# A helical minibinder for a Streptomyces MerR family protein

The target is a MerR family DNA-binding protein from Streptomyces, possibly a single domain of it.

Target sequence: MKDVEWLGICTKLRSSGMPLATIRQYVELARQGPGTERDRLELLRRHVNHVEAQIQELQEALDVMRYKVRIYEDHLVRGEADRLWNPSHPSAAQAGPHQERHPSEVT

The site is a mostly helical surface near the target's N-terminus, and the design is a 77-residue minibinder.

Starting sequence: QFSSSVMDIFLLFLDILEEAGDNAIEYYDKIVEFFDKKLDKLPSLSPERKEEIKEAMKKFLEDVVEEIKEKKKKKKQ

Here is the predicted structure of the unmutated complex.
Amino acid sequence: MKDVEWLGICTKLRSSGMPLATIRQYVELARQGPGTERDRLELLRRHVNHVEAQIQELQEALDVMRYKVRIYEDHLVRGEADRLWNPSHPSAAQAGPHQERHPSEVT
Amino acid sequence: QFSSSVMDIFLLFLDILEEAGDNAIEYYDKIVEFFDKKLDKLPSLSPERKEEIKEAMKKFLEDVVEEIKEKKKKKKQ
């Protein structure tokens, strides 16, 4: 029973990006048994930190893409944006710098 | 001991997967058969436990094979 559940955990580690060599190291520590609990914890903790960093990067990218989608939706509602989005045809838009202006920050 | 024996088999399994690399796709059936036979030889495991471990290892291998297939698809671009 525990071996089946434990192997399922190794599959989750693999799916979340843990290299086979690192999974091997984790299993080796587990096989050695008592006295390796801290080493196993640190190995898992490092992986958790790595995955959390990836999630943060994806969230930041998603926020940027959501903003871009909103800009395109607004543009399409107000104008015939197919020509404006053509990379070789930017002249129809007020294509200023892509620096963000935040009117809501103006009193 | 009994847990150690399964962990020894799983460690060998991981070594074989690392050595095989992309060839794990090609040798999928032979890898499964080889490890099923190793698990069958374990003296202290019930038949039910052996089957659970076989299915878990097969699931792990399937995940590895799928990731290799996805990497190959992206590199062929």

Target residues W6, L7, C10, L20, I23 and V27 provide a nonpolar surface, accompanied by charged D3, R14, R24 and R31. The binder meets it with helices 1 and 3. All structures and binding effects described here are predicted by computation, and none is an experimental result.

Each step makes substitutions in the current lead, the best design so far, and is compared with it. Residues belong to the binder unless identified as the target's.

## The middle of helix 1

Step 1, L14W, gives a predicted loss. L14 rests against target I23 and R24, whereas the tryptophan variant cannot be placed on the target with confidence. The indole ring is probably too bulky for the space leucine occupies. L14 stays.

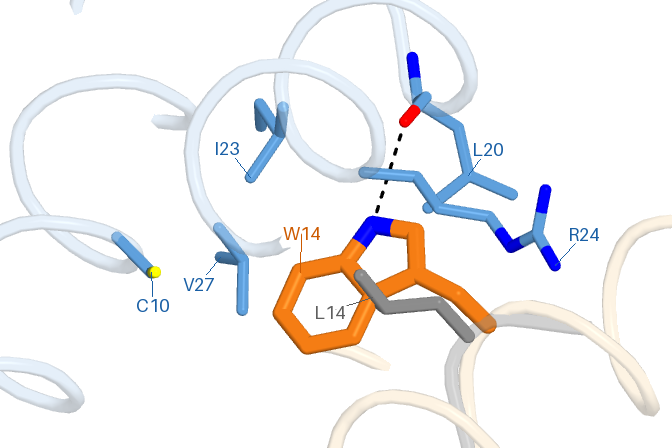
L14W is shown near target I23, R24 and V27, with the old side chain gray, the new one orange and target residues blue. Dashes in these pictures mark polar contacts in a single prediction; some don't hold up in repeat predictions, and the text doesn't count them.

Step 2, L11K/R49L, leaves the prediction about level and is not kept. L11 lies against target R24, V27 and R31. Lysine retains the V27 and R31 packing and pairs with target E28, which may offset placing its charge near the arginines. On helix 3, R49L trades target M1 and a salt bridge to target D3 for contact with target V4.

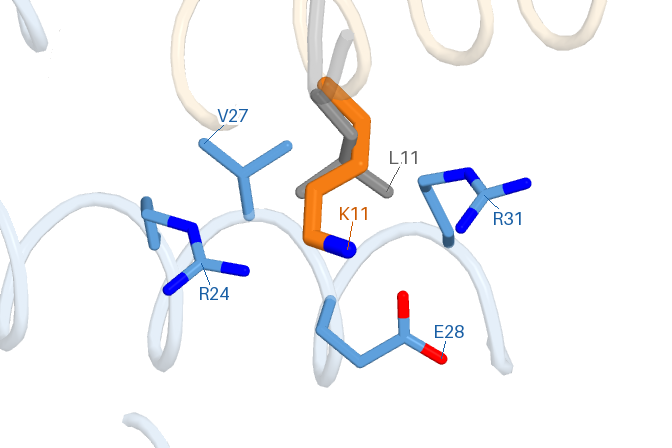
L11K is shown among target R24, V27, E28 and R31.

Step 3, L11N/D63F/E67D, underperforms in silico and is dropped. It alters the leucine beside target V27, the hydrogen bond partner of target S15 and the salt bridge partner of target R14. No reliable binding arrangement emerges, so the loss cannot be traced to any one change.

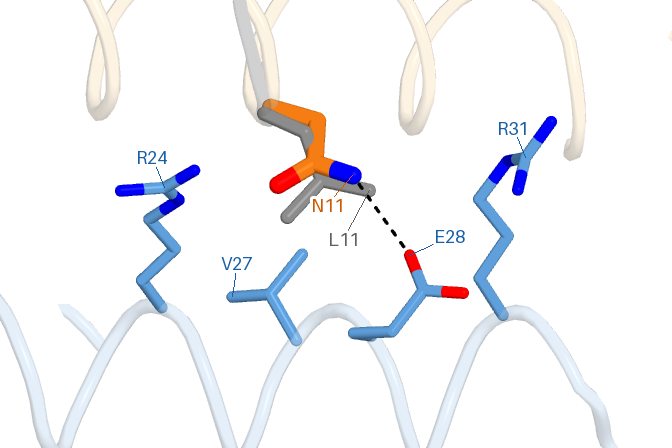
L11N is drawn with target R24, V27, E28 and R31.

## Helix 3 and the binder's N-terminus

Step 4, F60H, brings a predicted loss. F60 nestles among target C10, T11, R14, L20 and I23. Histidine instead meets target L7, G8 and T11, hydrogen bonding to the G8 backbone. The binder shifts, and M7 leaves target A30 and R31. The smaller, more polar ring seems unable to anchor helix 3 in the same place, and F60 is retained.

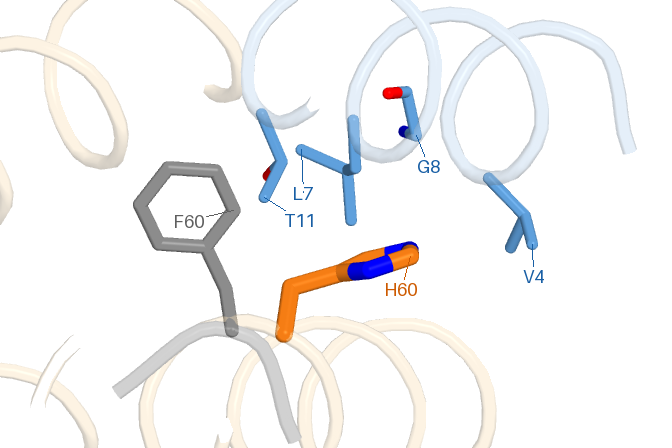
F60H is shown near target L7, G8 and T11, with the old binder overlaid on the new pose.

Step 5, D63E, outperforms the current lead in silico and replaces it. Aspartate hydrogen bonds to target S15, while glutamate packs against it. At the other end of the interface, F2 and V6 gain contact with target D3. The extra methylene may let the acid sit more comfortably while keeping its charge.

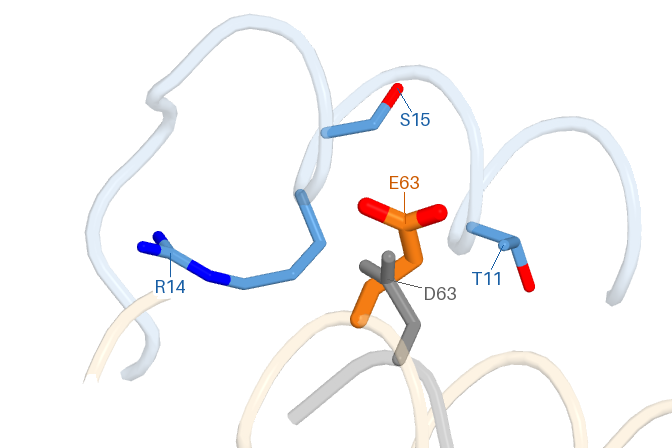
D63E appears beside target T11, R14 and S15.

In step 6, F2Y/A56I/F60E produces a predicted loss and is discarded. Y2 loses the contact F2 makes with target D3, while I56 touches target L7 as alanine does. E60 forms a salt bridge with target R14 but gives up target C10, L20 and I23. Together with step 4, this suggests that polar bonds replace the phenyl ring's packing poorly, although the other substitutions may contribute.

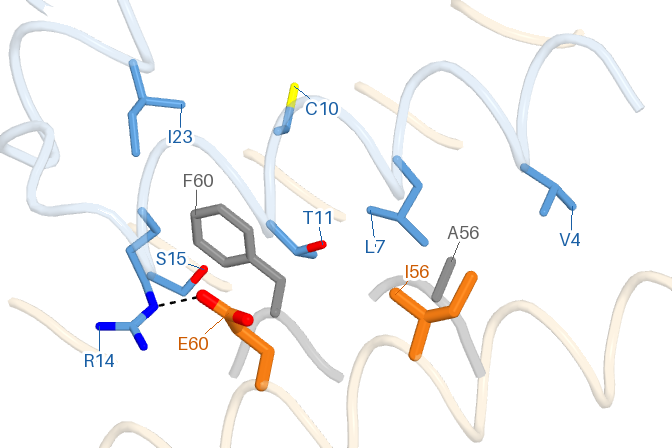
F60E and A56I are shown with target L7, C10, T11, R14 and I23.

Step 7, F2M/L17V, makes little difference in silico, so the current lead stands. M2 reaches target W6 and L7 as well as D3, but M7 loses target W6, perhaps cancelling any benefit. Position 17 only grazes target L20 with either side chain.

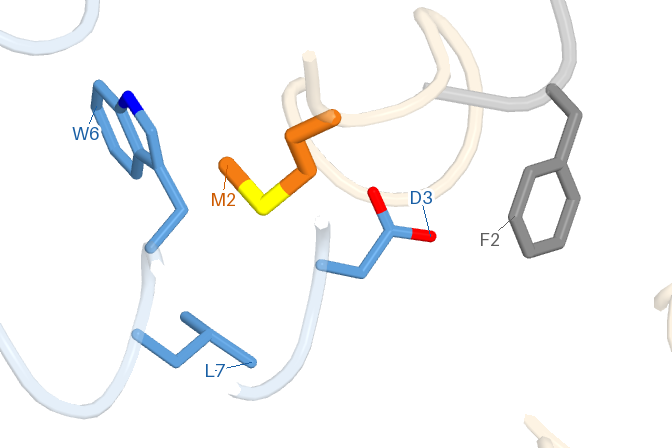
F2M is drawn near target D3, W6 and L7, with the old binder overlaid on the new pose.

Step 8, S3E/F60A/E67L, causes a large predicted loss and is rejected. Alanine removes the ring that sits against target C10, L20 and I23, leucine cannot form E67's salt bridge with target R14, and E3 adds an acid near target D3. Any of these could hurt, and there is no dependable model of the complex to separate them.

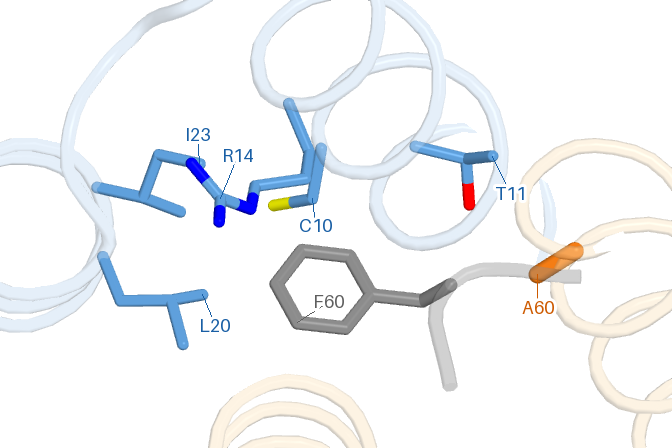
F60A is shown among target C10, T11, R14, L20 and I23.

## The face of helix 1 and its polar borders

Step 9, L11N/E63S, underperforms by a wide margin in silico and is not kept. In the current lead, L11 lies on target R24 and V27. Asparagine merely brushes target V27, E28 and R31, while S63 maintains contact with target S15. Both designs containing L11N fare worse, suggesting that a short polar residue leaves this surface poorly covered, though neither tests it alone.

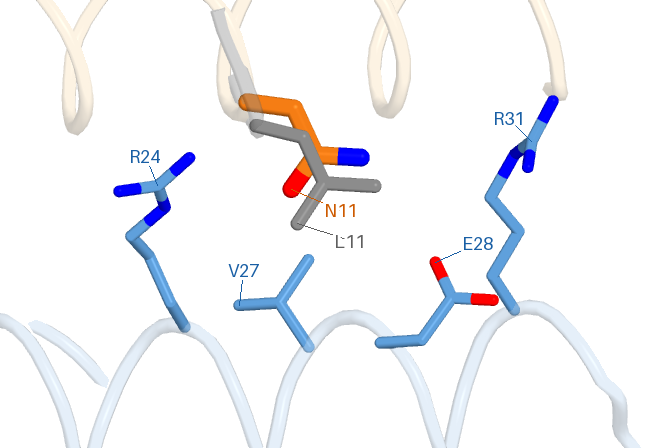
L11N appears alongside target R24, V27, E28 and R31.

With step 10, M7D/L11W, comes a large predicted loss, and the current lead is unchanged. M7 ordinarily contacts target W6, A30 and R31, and L11 covers target R24 and V27. The variant has no trustworthy docked position. Burying a charge at 7 and crowding the interface at 11 are both plausible causes.

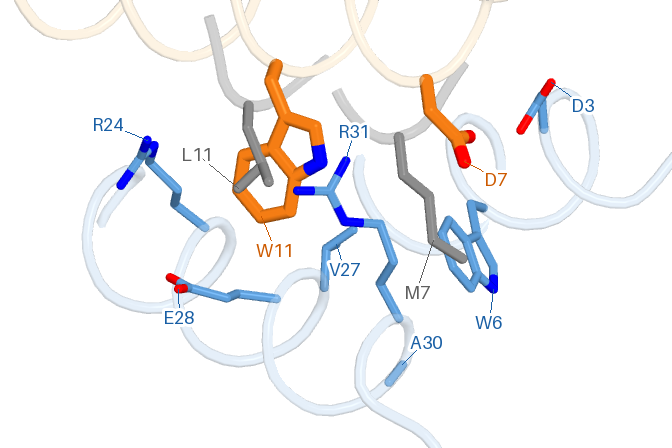
L11W and M7D are shown with target W6, R24, V27, A30 and R31.

Step 11, D15G/R49L, is roughly neutral in silico and is not adopted. Glycine gives up D15's packing and salt bridge with target R24, but E18 now pairs with that arginine, which may compensate. Position 49 stays marginal, skimming target M1 and V4 instead of K2 and D3.

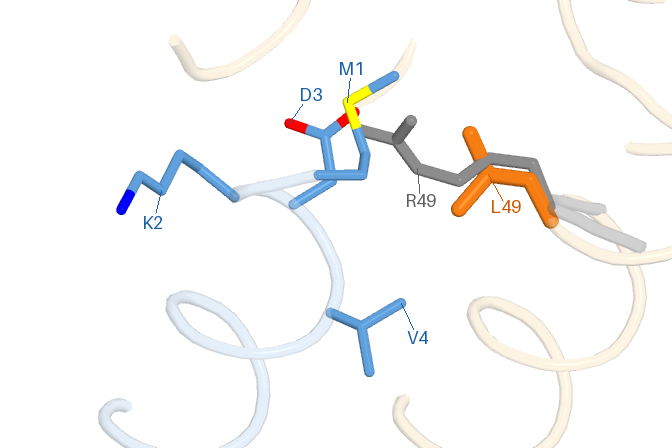
R49L is drawn beside target M1, K2, D3 and V4.

Step 12, L14I, about matches the current lead in silico, so leucine stays. Isoleucine preserves contact with target I23 and R24 and adds target L20. The site appears to accept either aliphatic shape at this size, with no evident reward for the added contact.

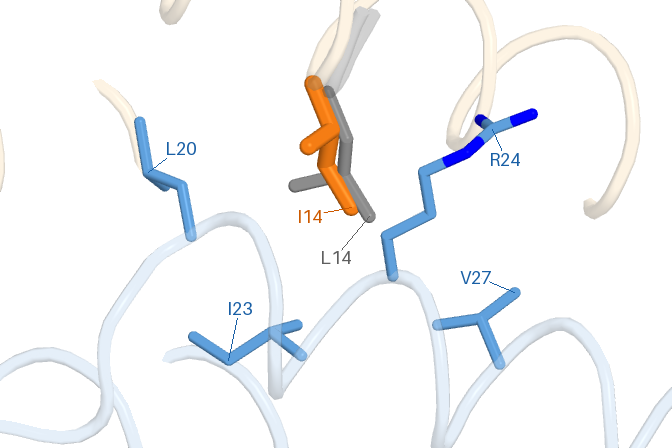
L14I is shown with target L20, I23, R24 and V27.

Step 13, F10L/L14M/V64N, results in a predicted loss and is set aside. F10 spans target W6, L7, C10 and V27, of which leucine reaches only L7. M14 keeps target I23 and R24. N64 adds a hydrogen bond to valine's contact with target R14, but E67 loses its salt bridge there. Reduced coverage at position 10 is a likely contributor, though it is not isolated.

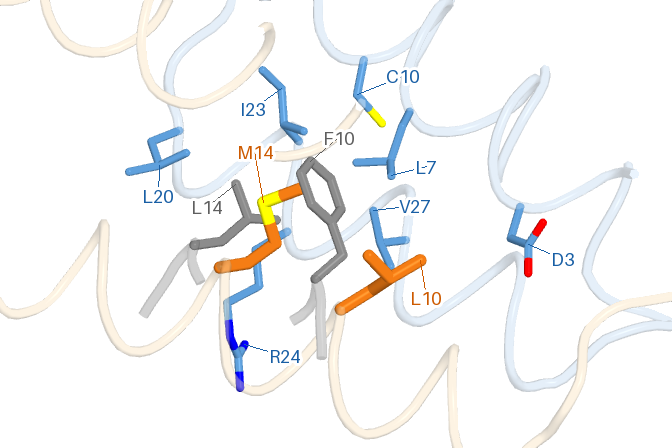
L14M and F10L appear with target L7, C10, I23, R24 and V27.

Step 14, D8N, leaves the prediction essentially unchanged and is not carried forward. The salt bridge from D8 to target R31 dwindles to a glancing contact. That ion pair seems to contribute little, as is common where water competes for charged groups.

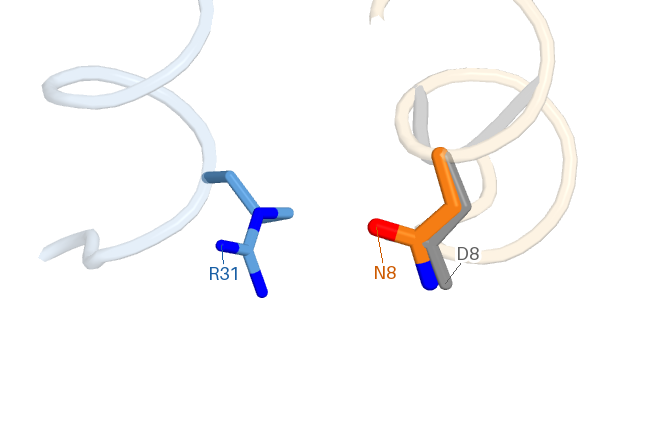
D8N is shown next to target R31.

## Around the target's N-terminus and the adjoining nonpolar patch

Step 15, L39I/R49D/K59A, yields a predicted gain and becomes the current lead. Position 39, on helix 2, has no lasting target contact before or after. R49 lightly touches target K2 and D3, D49 only K2, and position 59 grazes target T11 in both forms. Elsewhere, V6, I53 and E63 gain packing on target W6, L7 and R14 respectively, while F2 loses it on target D3 and D15 on target R24. A more negative binder may suit this arginine-rich site, but the direct contacts do not explain the gain.

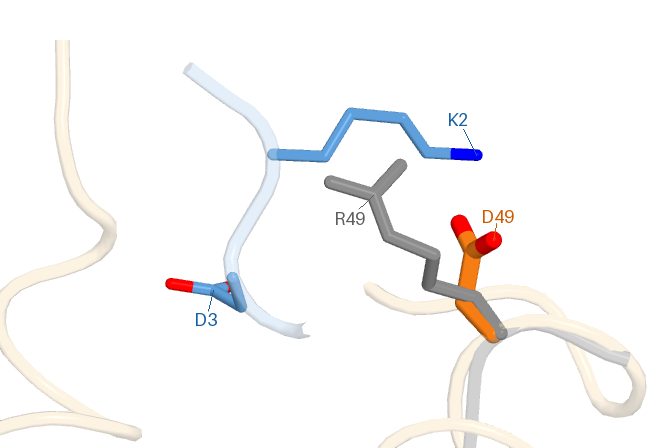
R49D is drawn near target K2 and D3.

Step 16, S3N/M7L/L14T, underperforms in silico and is dropped. Position 3 keeps its backbone hydrogen bond to target D3. Leucine at 7 retains target W6 and R31 but misses V27 and A30, which methionine reaches. T14 loses target I23 and scarcely meets target R24. Thinner nonpolar packing along helix 1 is a reasonable explanation.

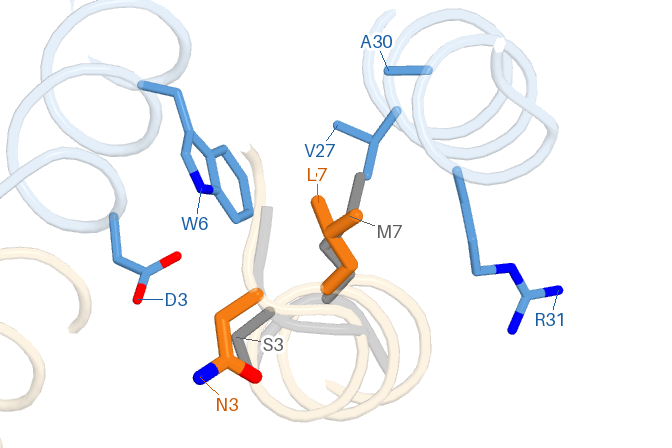
M7L and S3N are shown with target D3, W6, V27, A30 and R31.

Step 17, F2T/S4K, delivers a predicted gain and takes over as the current lead. F2 lies against target M1 and W6, whereas T2 just brushes target D3. S4 has no persistent partner, and K4 only skims target R31. Between them, S3 gains a hydrogen bond to target D3, while E63 loses its packing on target R14. A more polar start to helix 1 may settle better, but neither substitution can be credited alone.

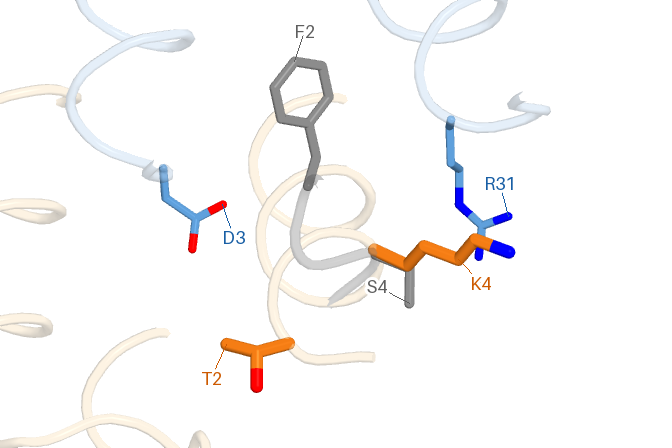
F2T and S4K are shown near target D3 and R31, with the old binder overlaid on the new pose.

Step 18, L14I/E52A, comes out about even in silico and is not kept. I14 again adds target L20 to its contacts with target I23 and R24. A52 loses glutamate's salt bridge with target K2 and most of its contact with target V4. Since L14I alone is neutral in step 12, E52 is probably dispensable.

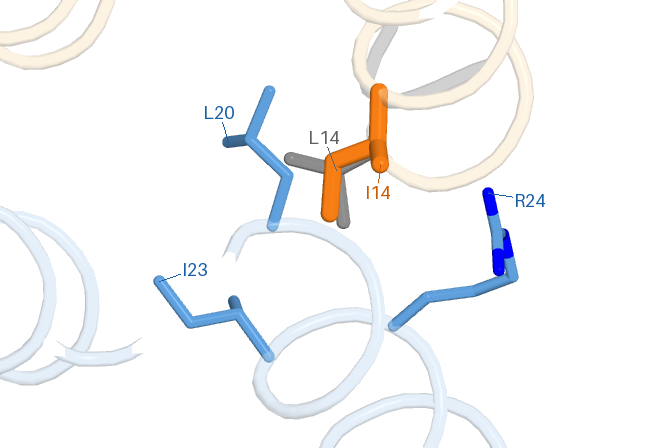
L14I appears beside target L20, I23 and R24.

## The interface as a whole

The best design overall comes from step 17. It carries F2T/S4K/L39I/R49D/K59A/D63E and far outperforms the starting design in silico, with a confidently predicted interface.

Final sequence: QTSKSVMDIFLLFLDILEEAGDNAIEYYDKIVEFFDKKIDKLPSLSPEDKEEIKEAMKAFLEEVVEEIKEKKKKKKQ

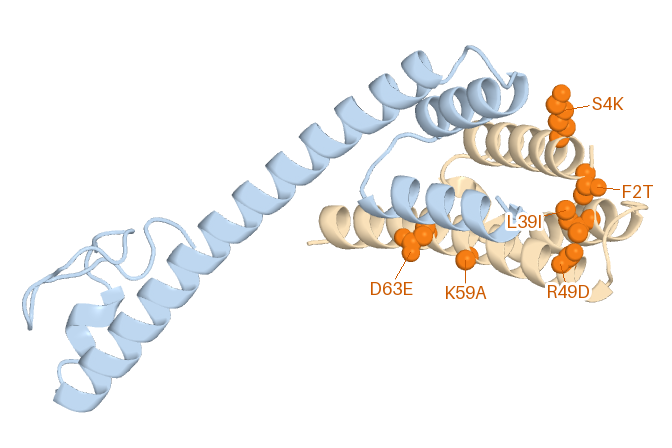
The final complex is shown with the target pale blue, the binder pale orange and side chains that differ from the start as orange spheres.

The predictions favor a binder that preserves its nonpolar core. On helix 3, that means phenylalanine at 60, against target C10, L20 and I23. On helix 1, it means a leucine-sized aliphatic residue at 14, against target I23 and R24. Combined substitutions also suggest keeping the aromatic F10 across target W6, L7, C10 and V27, the long and flexible M7 toward target A30, and a side chain at 11 that can cover target V27, as leucine or lysine does.

Around this core, the predictions favor glutamate at 63 beside target S15 and, less directly, a polar N-terminus and less positive charge on helix 3. Acids face the target's basic residues, although the salt bridges from D8, D15 and E52 each appear expendable. E67 is worth retaining opposite target R14, but is never tested alone.

The changes to avoid, on these predictions, are tryptophan at 14 and small or polar replacements at 60, and probably also asparagine at 11, a charge at 7 or a smaller residue at 10. A new hydrogen bond or salt bridge is not expected to repay the loss of core packing.